# Editing a minibinder against a streptococcal PRD domain-containing protein

The target is a PRD domain-containing protein from a Streptococcus species, possibly just one domain of that protein.

Target sequence: MLIKKILNNNIVVTENSDGIEQVVCGRGIAYNKRPGSEIDESQVNQIFVLKSDHQNKRCQEIISSIPLEYIDLADRVIDLIKMDLGKKVNDTIYITLSDHLLTAIERAKEGVNLTNTMLWEIQHYYDVEFTIAKKVLRVIEDSIGIALAEDEAGFIALLL

Starting design, an 82-residue minibinder: DDDDDDDDEFFERMRYFLEEAYEYAEYRYRRYARITGDEEVLDDLNDKYQEAMDLLEEVRRNPDGREELLKKLKEFFKLLFQ

In silico complex, binder last:
Amino acid sequence: MLIKKILNNNIVVTENSDGIEQVVCGRGIAYNKRPGSEIDESQVNQIFVLKSDHQNKRCQEIISSIPLEYIDLADRVIDLIKMDLGKKVNDTIYITLSDHLLTAIERAKEGVNLTNTMLWEIQHYYDVEFTIAKKVLRVIEDSIGIALAEDEAGFIALLL
Amino acid sequence: DDDDDDDDEFFERMRYFLEEAYEYAEYRYRRYARITGDEEVLDDLNDKYQEAMDLLEEVRRNPDGREELLKKLKEFFKLLFQ
């Protein structure tokens, strides 16, 4: 795979054999690389193929604005989700969750906390997802020292 | 009745949830608009929110079960973050 665009040290844009743009994530995948270089496929952790040009463009712009420490955090969170759900996390969940986490953390830093009035129902009807979401909050607190309210686990559960 | 009060309270909590979900998504959409210069994404958000409120009122008039409404709620929440 040849690098078309470098978003950060861990994220590049490539094209697959069908000419479709992919967002390729992997630790240090862009280290000492330039557009036109080949990637080391052993470093690839995740490949995203977006279904529409609008989603792909939005994904690239959102990801390019995310500080590196949040990219590392999202990678750890997604590994947890994959293990606990026991199935593949599709490209849409990875992107929406990563952007959601950035937004939630930024909002919490500004002291804005939203109330989830459907929290009881989410706990009862989406118990597996809610349990995973609470673990996600713990990973965030352990990683960056920010404690998000349990209401946030309710929102995260709805994305899974 | 008491049973009717429980249903009314459920729908009011769901309406409030949708208002909070809109505010939650607006924070993200404002950030996206700033980065890209594309303010039309805010119009898209408002359209999605109106569709969700219309759906809530439709189900309110013809409620068959809370589980089905919660499934639609989950689909809506994912739609806001696409």

The site spans several target helices and a loop running from Leu114 to Met118. It has a nonpolar patch made of Met118, Phe155, Leu158 and Leu159, a more polar stretch around Asp99, His100 and Arg107, and an edge bearing Arg58, Glu61 and Ile62. The binder has three helices and meets the site mainly with the first and third.

Every structure and outcome here is a computed prediction, not a laboratory measurement. Each trial edits the parent, meaning the best design so far, and is compared with it.

## 1. Position 17

The first trial puts glutamine in place of Phe17, on the binder's first helix. The phenylalanine rests against the target's Asn116, Met118, Phe155 and Leu158, and has a backbone hydrogen bond with Thr117.

The predicted effect is negative, so the parent stays. Gln17 hydrogen-bonds to Thr117 and still meets Met118 and Phe155, but loses Asn116 and Leu158. Polar bonds probably cannot make up for a ring that fills this largely nonpolar spot.

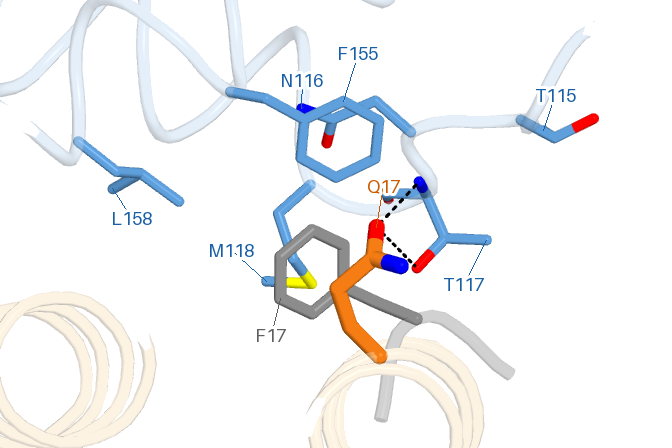
Glutamine in place of Phe17 near the target's Thr117, Met118, Phe155 and Leu158, with the old side chain gray, the new one orange and target residues blue. Throughout, dashed lines are the polar contacts of just the one model drawn; only those that persist from model to model count as bonds in the text.

## 2. Positions 1 and 32

Here the binder gets histidine in place of Asp1 and leucine in place of Tyr32. Asp1 has no steady contact with the target. Tyr32, on the first helix, lies against Arg58 and Ile62 and hydrogen-bonds to Glu61.

The pair is expected to help, and this design becomes the parent. His1 also stays clear of the target, while Leu32 packs against Glu61 and Ile62. A compact nonpolar side chain may suit Ile62 well, but neither edit is tested alone, so neither can take the credit.

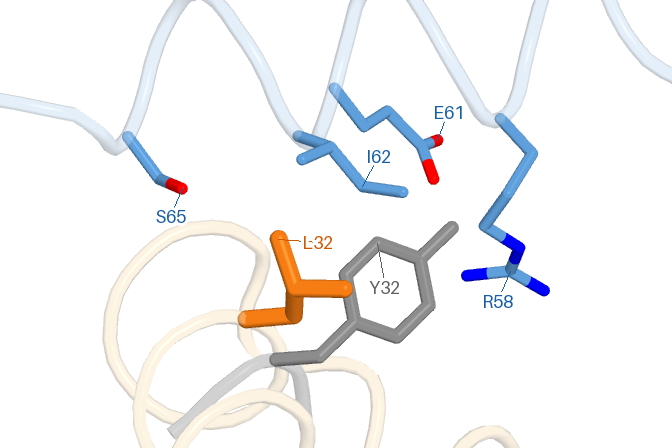
Leucine in place of Tyr32, with the target's Arg58, Glu61, Ile62 and Ser65.

## 3. Position 14

Next comes histidine in place of Met14, a first-helix residue that leans on the target's Met118.

This edit is expected to hurt and is dropped. His14 still touches Met118, but the binder's neighboring Phe10 loses Met118 and Glu121, even as its Glu20 gains contacts with the target loop. A rigid, polar ring may fit against Met118 less comfortably than a flexible, nonpolar chain.

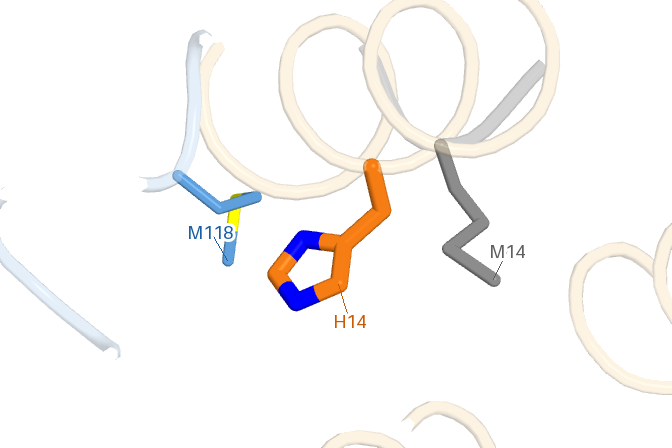
Histidine in place of Met14, beside the target's Met118.

## 4. Positions 17 and 35

This trial combines tyrosine in place of Phe17 with valine in place of Ile35, both on the first helix. Phe17 sits among the target's Asn116, Met118, Phe155 and Leu158, and Ile35 touches Ser65.

The predicted effect is strongly negative, and the parent is kept. The complex cannot be modelled with confidence, leaving no new contacts to interpret. An added hydroxyl could crowd the nonpolar patch, which would agree with glutamine's result at position 17, but the shorter valine may also contribute.

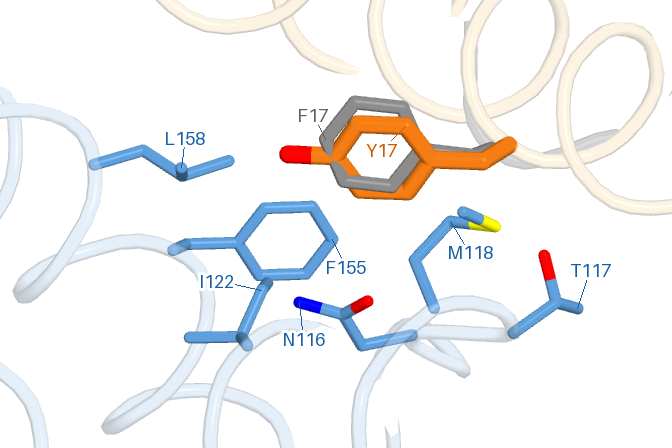
Tyrosine in place of Phe17, with the target's Asn116, Met118, Ile122, Phe155 and Leu158.

## 5. Positions 13 and 20

The first helix now receives histidine in place of Arg13 and aspartate in place of Glu20. Arg13 hydrogen-bonds to and packs against the target's Thr117, and forms a salt bridge with Glu121. Glu20 only grazes Leu114, Thr115 and Phe155.

Together the edits are expected to hurt badly, so both are discarded. His13 retains only a backbone hydrogen bond with Thr117, Asp20 remains marginal, and the binder's Tyr24 loses Ala104 and Phe155. Losing arginine's reach and positive charge is a plausible cause, though the trial does not separate the edits.

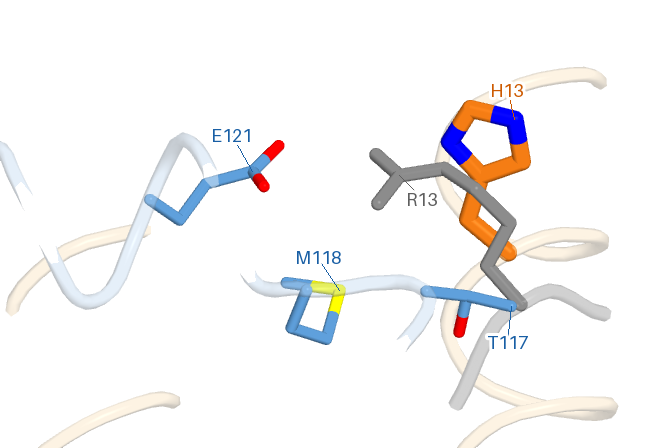
Histidine in place of Arg13, near the target's Thr117, Met118 and Glu121.

## 6. Position 77

On the binder's third helix, the edit is tyrosine in place of Phe77, whose ring lies on the target's Phe155, Leu158 and Leu159.

The predicted effect is positive, and the edit is carried forward. Tyr77 keeps those nonpolar contacts and also reaches His100, packing against it and hydrogen-bonding to it. The ring appears to sit at the border of the patch, where a hydroxyl can find a polar partner without sacrificing packing.

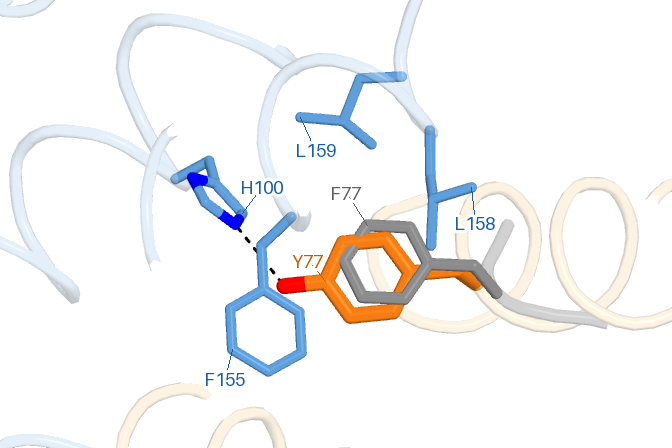
Tyrosine in place of Phe77, among the target's His100, Phe155, Leu158 and Leu159.

## 7. Position 20

This trial puts valine in place of Glu20, which in the current parent just brushes the target's Leu114 and Thr115.

The predicted effect is neutral, and the parent stands. Val20 packs against Leu114 and Phe155, but the binder's Tyr27 loses its hold on Glu110, and its Glu23 loses a backbone hydrogen bond with Arg107. The gains and losses may simply cancel.

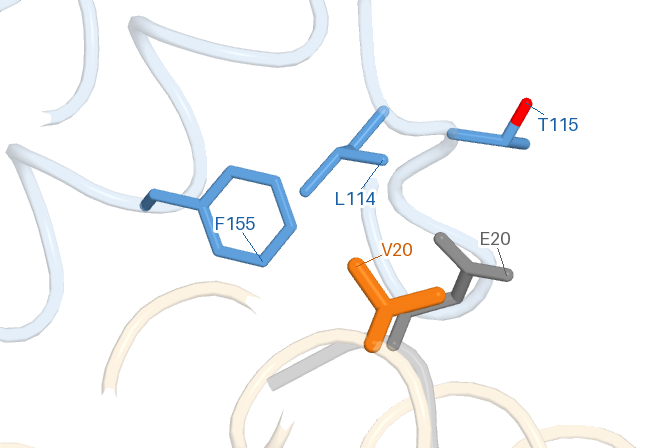
Valine in place of Glu20, with the target's Leu114, Thr115 and Phe155.

## 8. Position 81

Near the end of the third helix, the binder gets tryptophan in place of Phe81. In the parent, this phenylalanine touches only the target's His100.

The edit is expected to help, making this design the new parent. Trp81 spreads across Asp99, His100, Thr103 and Leu159, and the binder's Arg28 now meets Thr103 too. The larger ring system probably covers surface that phenylalanine leaves open.

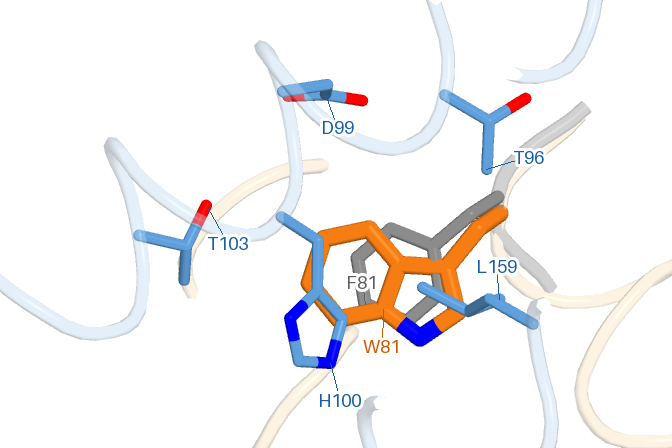
Tryptophan in place of Phe81, with the target's Thr96, Asp99, His100, Thr103 and Leu159.

## 9. Position 24

The edit is glycine in place of Tyr24, midway along the first helix. The tyrosine nestles among the target's His100, Thr103, Ala104, Arg107, Leu114, Glu152 and Phe155, and hydrogen-bonds to Glu152.

The prediction barely moves, so the parent is retained. Gly24 has only a backbone hydrogen bond with Arg107, while the binder's Glu20 and Glu23 gain contacts with Thr115 and Leu114, respectively. The contacts do not really explain why losing so much packing costs so little.

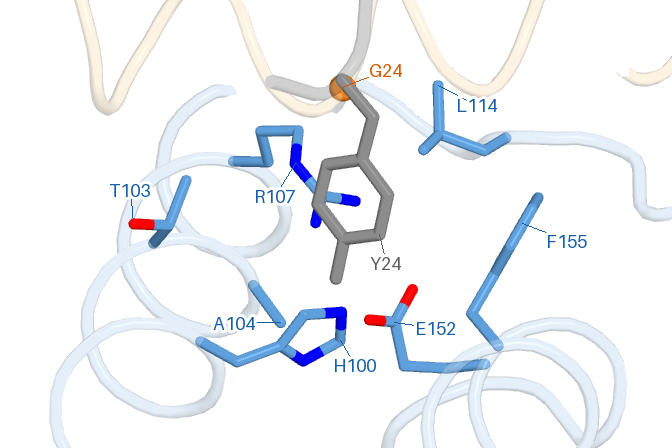
Glycine in place of Tyr24, with the target's His100, Thr103, Arg107, Glu152 and Phe155.

## 10. Positions 27 and 78

This trial pairs arginine in place of Tyr27 with tyrosine in place of Lys78. On the first helix, Tyr27 covers the target's Thr103, Glu106, Arg107 and Glu110, hydrogen-bonding to Glu110. On the third, Lys78 touches Leu159.

The pair is expected neither to help nor to hurt, and is not kept. Arg27 forms a salt bridge with Glu110 but lies against the similarly charged Arg107. Tyr78 trades Leu159 for hydrogen bonds to Asn90 and Thr92. Each edit plausibly gives up about as much as it gains, though their separate effects are unknown.

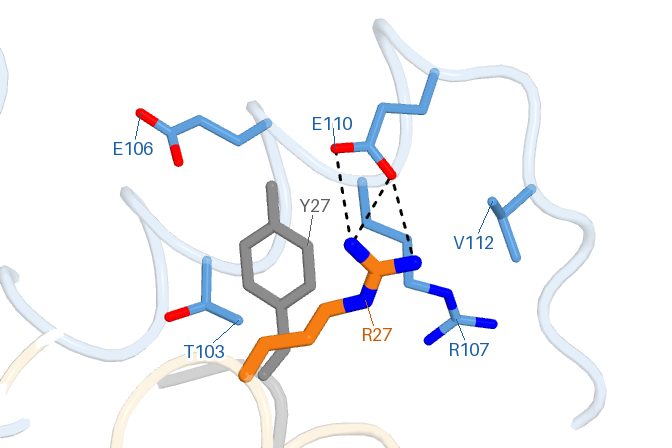
Arginine in place of Tyr27, facing the target's Thr103, Glu106, Arg107 and Glu110.

## 11. Position 8

Early in the first helix, the edit is glutamate in place of Asp8, which has no lasting contact with the target.

No appreciable effect is predicted, and the parent stays. Glu8 makes no steady contact either, so a slightly longer chain with the same charge presumably goes unnoticed.

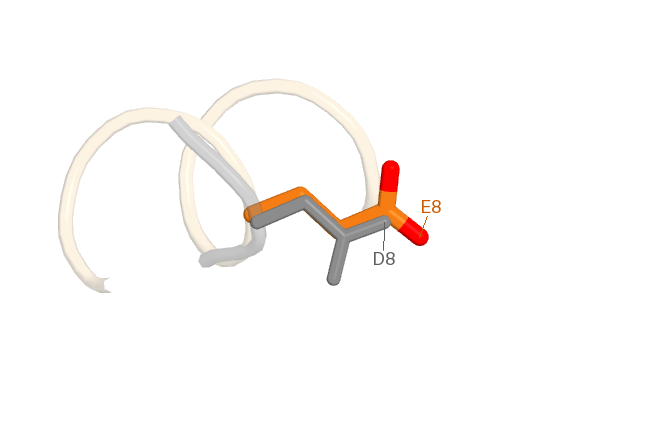
Glutamate in place of Asp8, with no target residue close enough to be drawn.

## 12. Positions 10 and 16

The first helix takes leucine in place of Phe10 and glutamate in place of Tyr16. Phe10 rests on the target's Met118 and Glu121, and Tyr16 on Thr117.

The predicted effect is negligible, so neither edit goes forward. Leu10 keeps Met118 and Glu16 keeps Thr117, while the binder's Glu20 gains a salt bridge with Arg107. These contacts seem not to require aromatic rings, at least when the edits are made together.

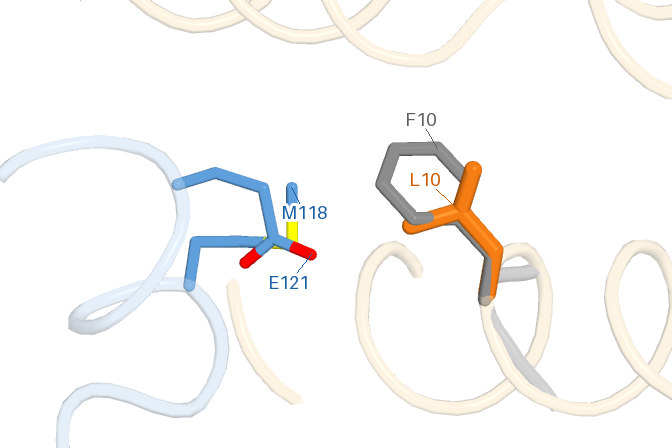
Leucine in place of Phe10, near the target's Met118 and Glu121.

## 13. Position 27

This trial puts glutamine in place of Tyr27, the binder ring that spans the target's Thr103, Glu106, Arg107 and Glu110.

The design is expected to do about as well as the parent, which remains in place. Gln27 gives up the ring's packing and hydrogen-bonds to Arg107. Taken with the arginine variant, this suggests that the charged surface here accepts various side chains capable of polar contacts.

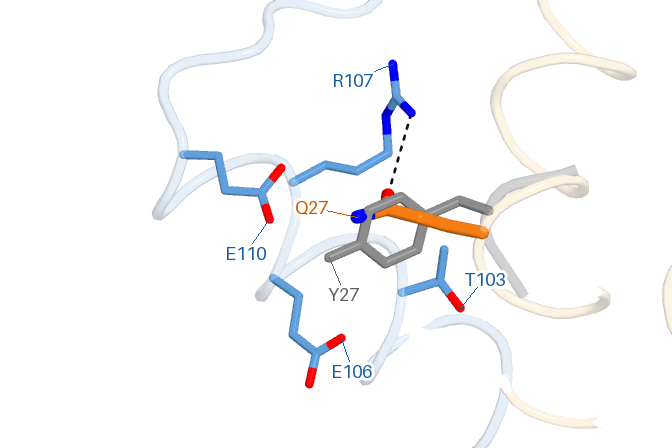
Glutamine in place of Tyr27, with the target's Thr103, Glu106, Arg107 and Glu110.

## 14. Position 36

At the end of the first helix, the edit is serine in place of Thr36, which touches the target's Glu61.

The predicted effect is essentially nil, and the threonine stays. Ser36, smaller by a methyl group, has no steady target contact. This peripheral touch probably contributes little.

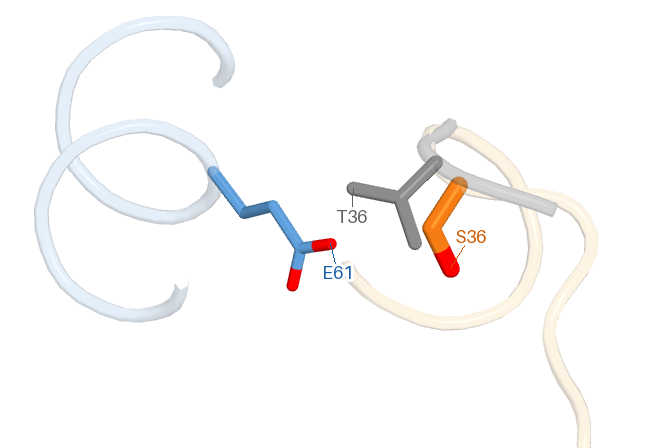
Serine in place of Thr36, beside the target's Glu61.

## 15. Position 21

Here the first helix gets glutamine in place of Ala21, whose methyl group only skims the target's Phe155.

The edit is expected to hurt and is set aside. Gln21 merely brushes Leu114 and Phe155. Nearby, the binder's Arg13 loses Met118, Phe17 loses its backbone hydrogen bond with Thr117, and Tyr24 loses His100. The longer polar chain may nudge the helix out of position.

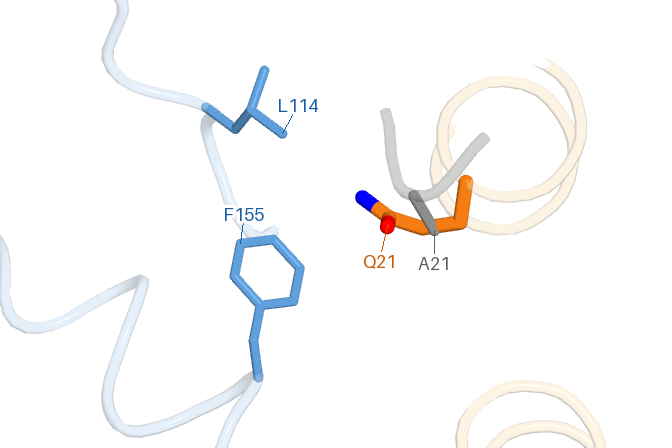
Glutamine in place of Ala21, near the target's Leu114 and Phe155.

## The resulting design

The best design overall comes from trial 8. It carries histidine in place of Asp1, leucine in place of Tyr32, tyrosine in place of Phe77 and tryptophan in place of Phe81. It is predicted to be far better than the start, and its interface is modelled with confidence.

Final sequence: HDDDDDDDEFFERMRYFLEEAYEYAEYRYRRLARITGDEEVLDDLNDKYQEAMDLLEEVRRNPDGREELLKKLKEFYKLLWQ

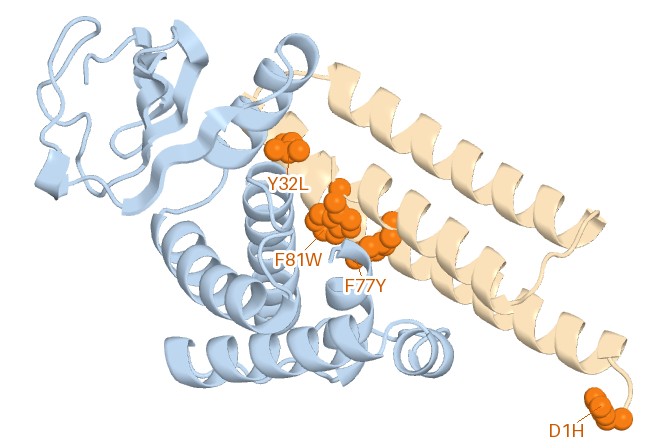
The whole final complex, with the target pale blue, the binder pale orange and the side chains that differ from the start as orange spheres.

## What this target wants from a binder

The predictions favor nonpolar side chains against the target's Met118, Phe155 and Leu158, supplied by the binder's Phe17 and Met14. Around the target's His100 and Leu159, they favor aromatics that bridge polar and nonpolar surface: tyrosine at binder position 77 and tryptophan at 81. Arg13, which links the target's Thr117 and Glu121, and Leu32, which rests on Ile62, also look worth keeping, though the evidence for each comes from paired edits.

Binder positions 8, 10, 16, 20, 24, 27, 36 and 78 each tolerate at least one substitution, so extensive contact alone does not mark a residue as essential. The predictions weigh against polar replacements at positions 14 and 17, and against a long polar chain at 21, where a small alanine fares better.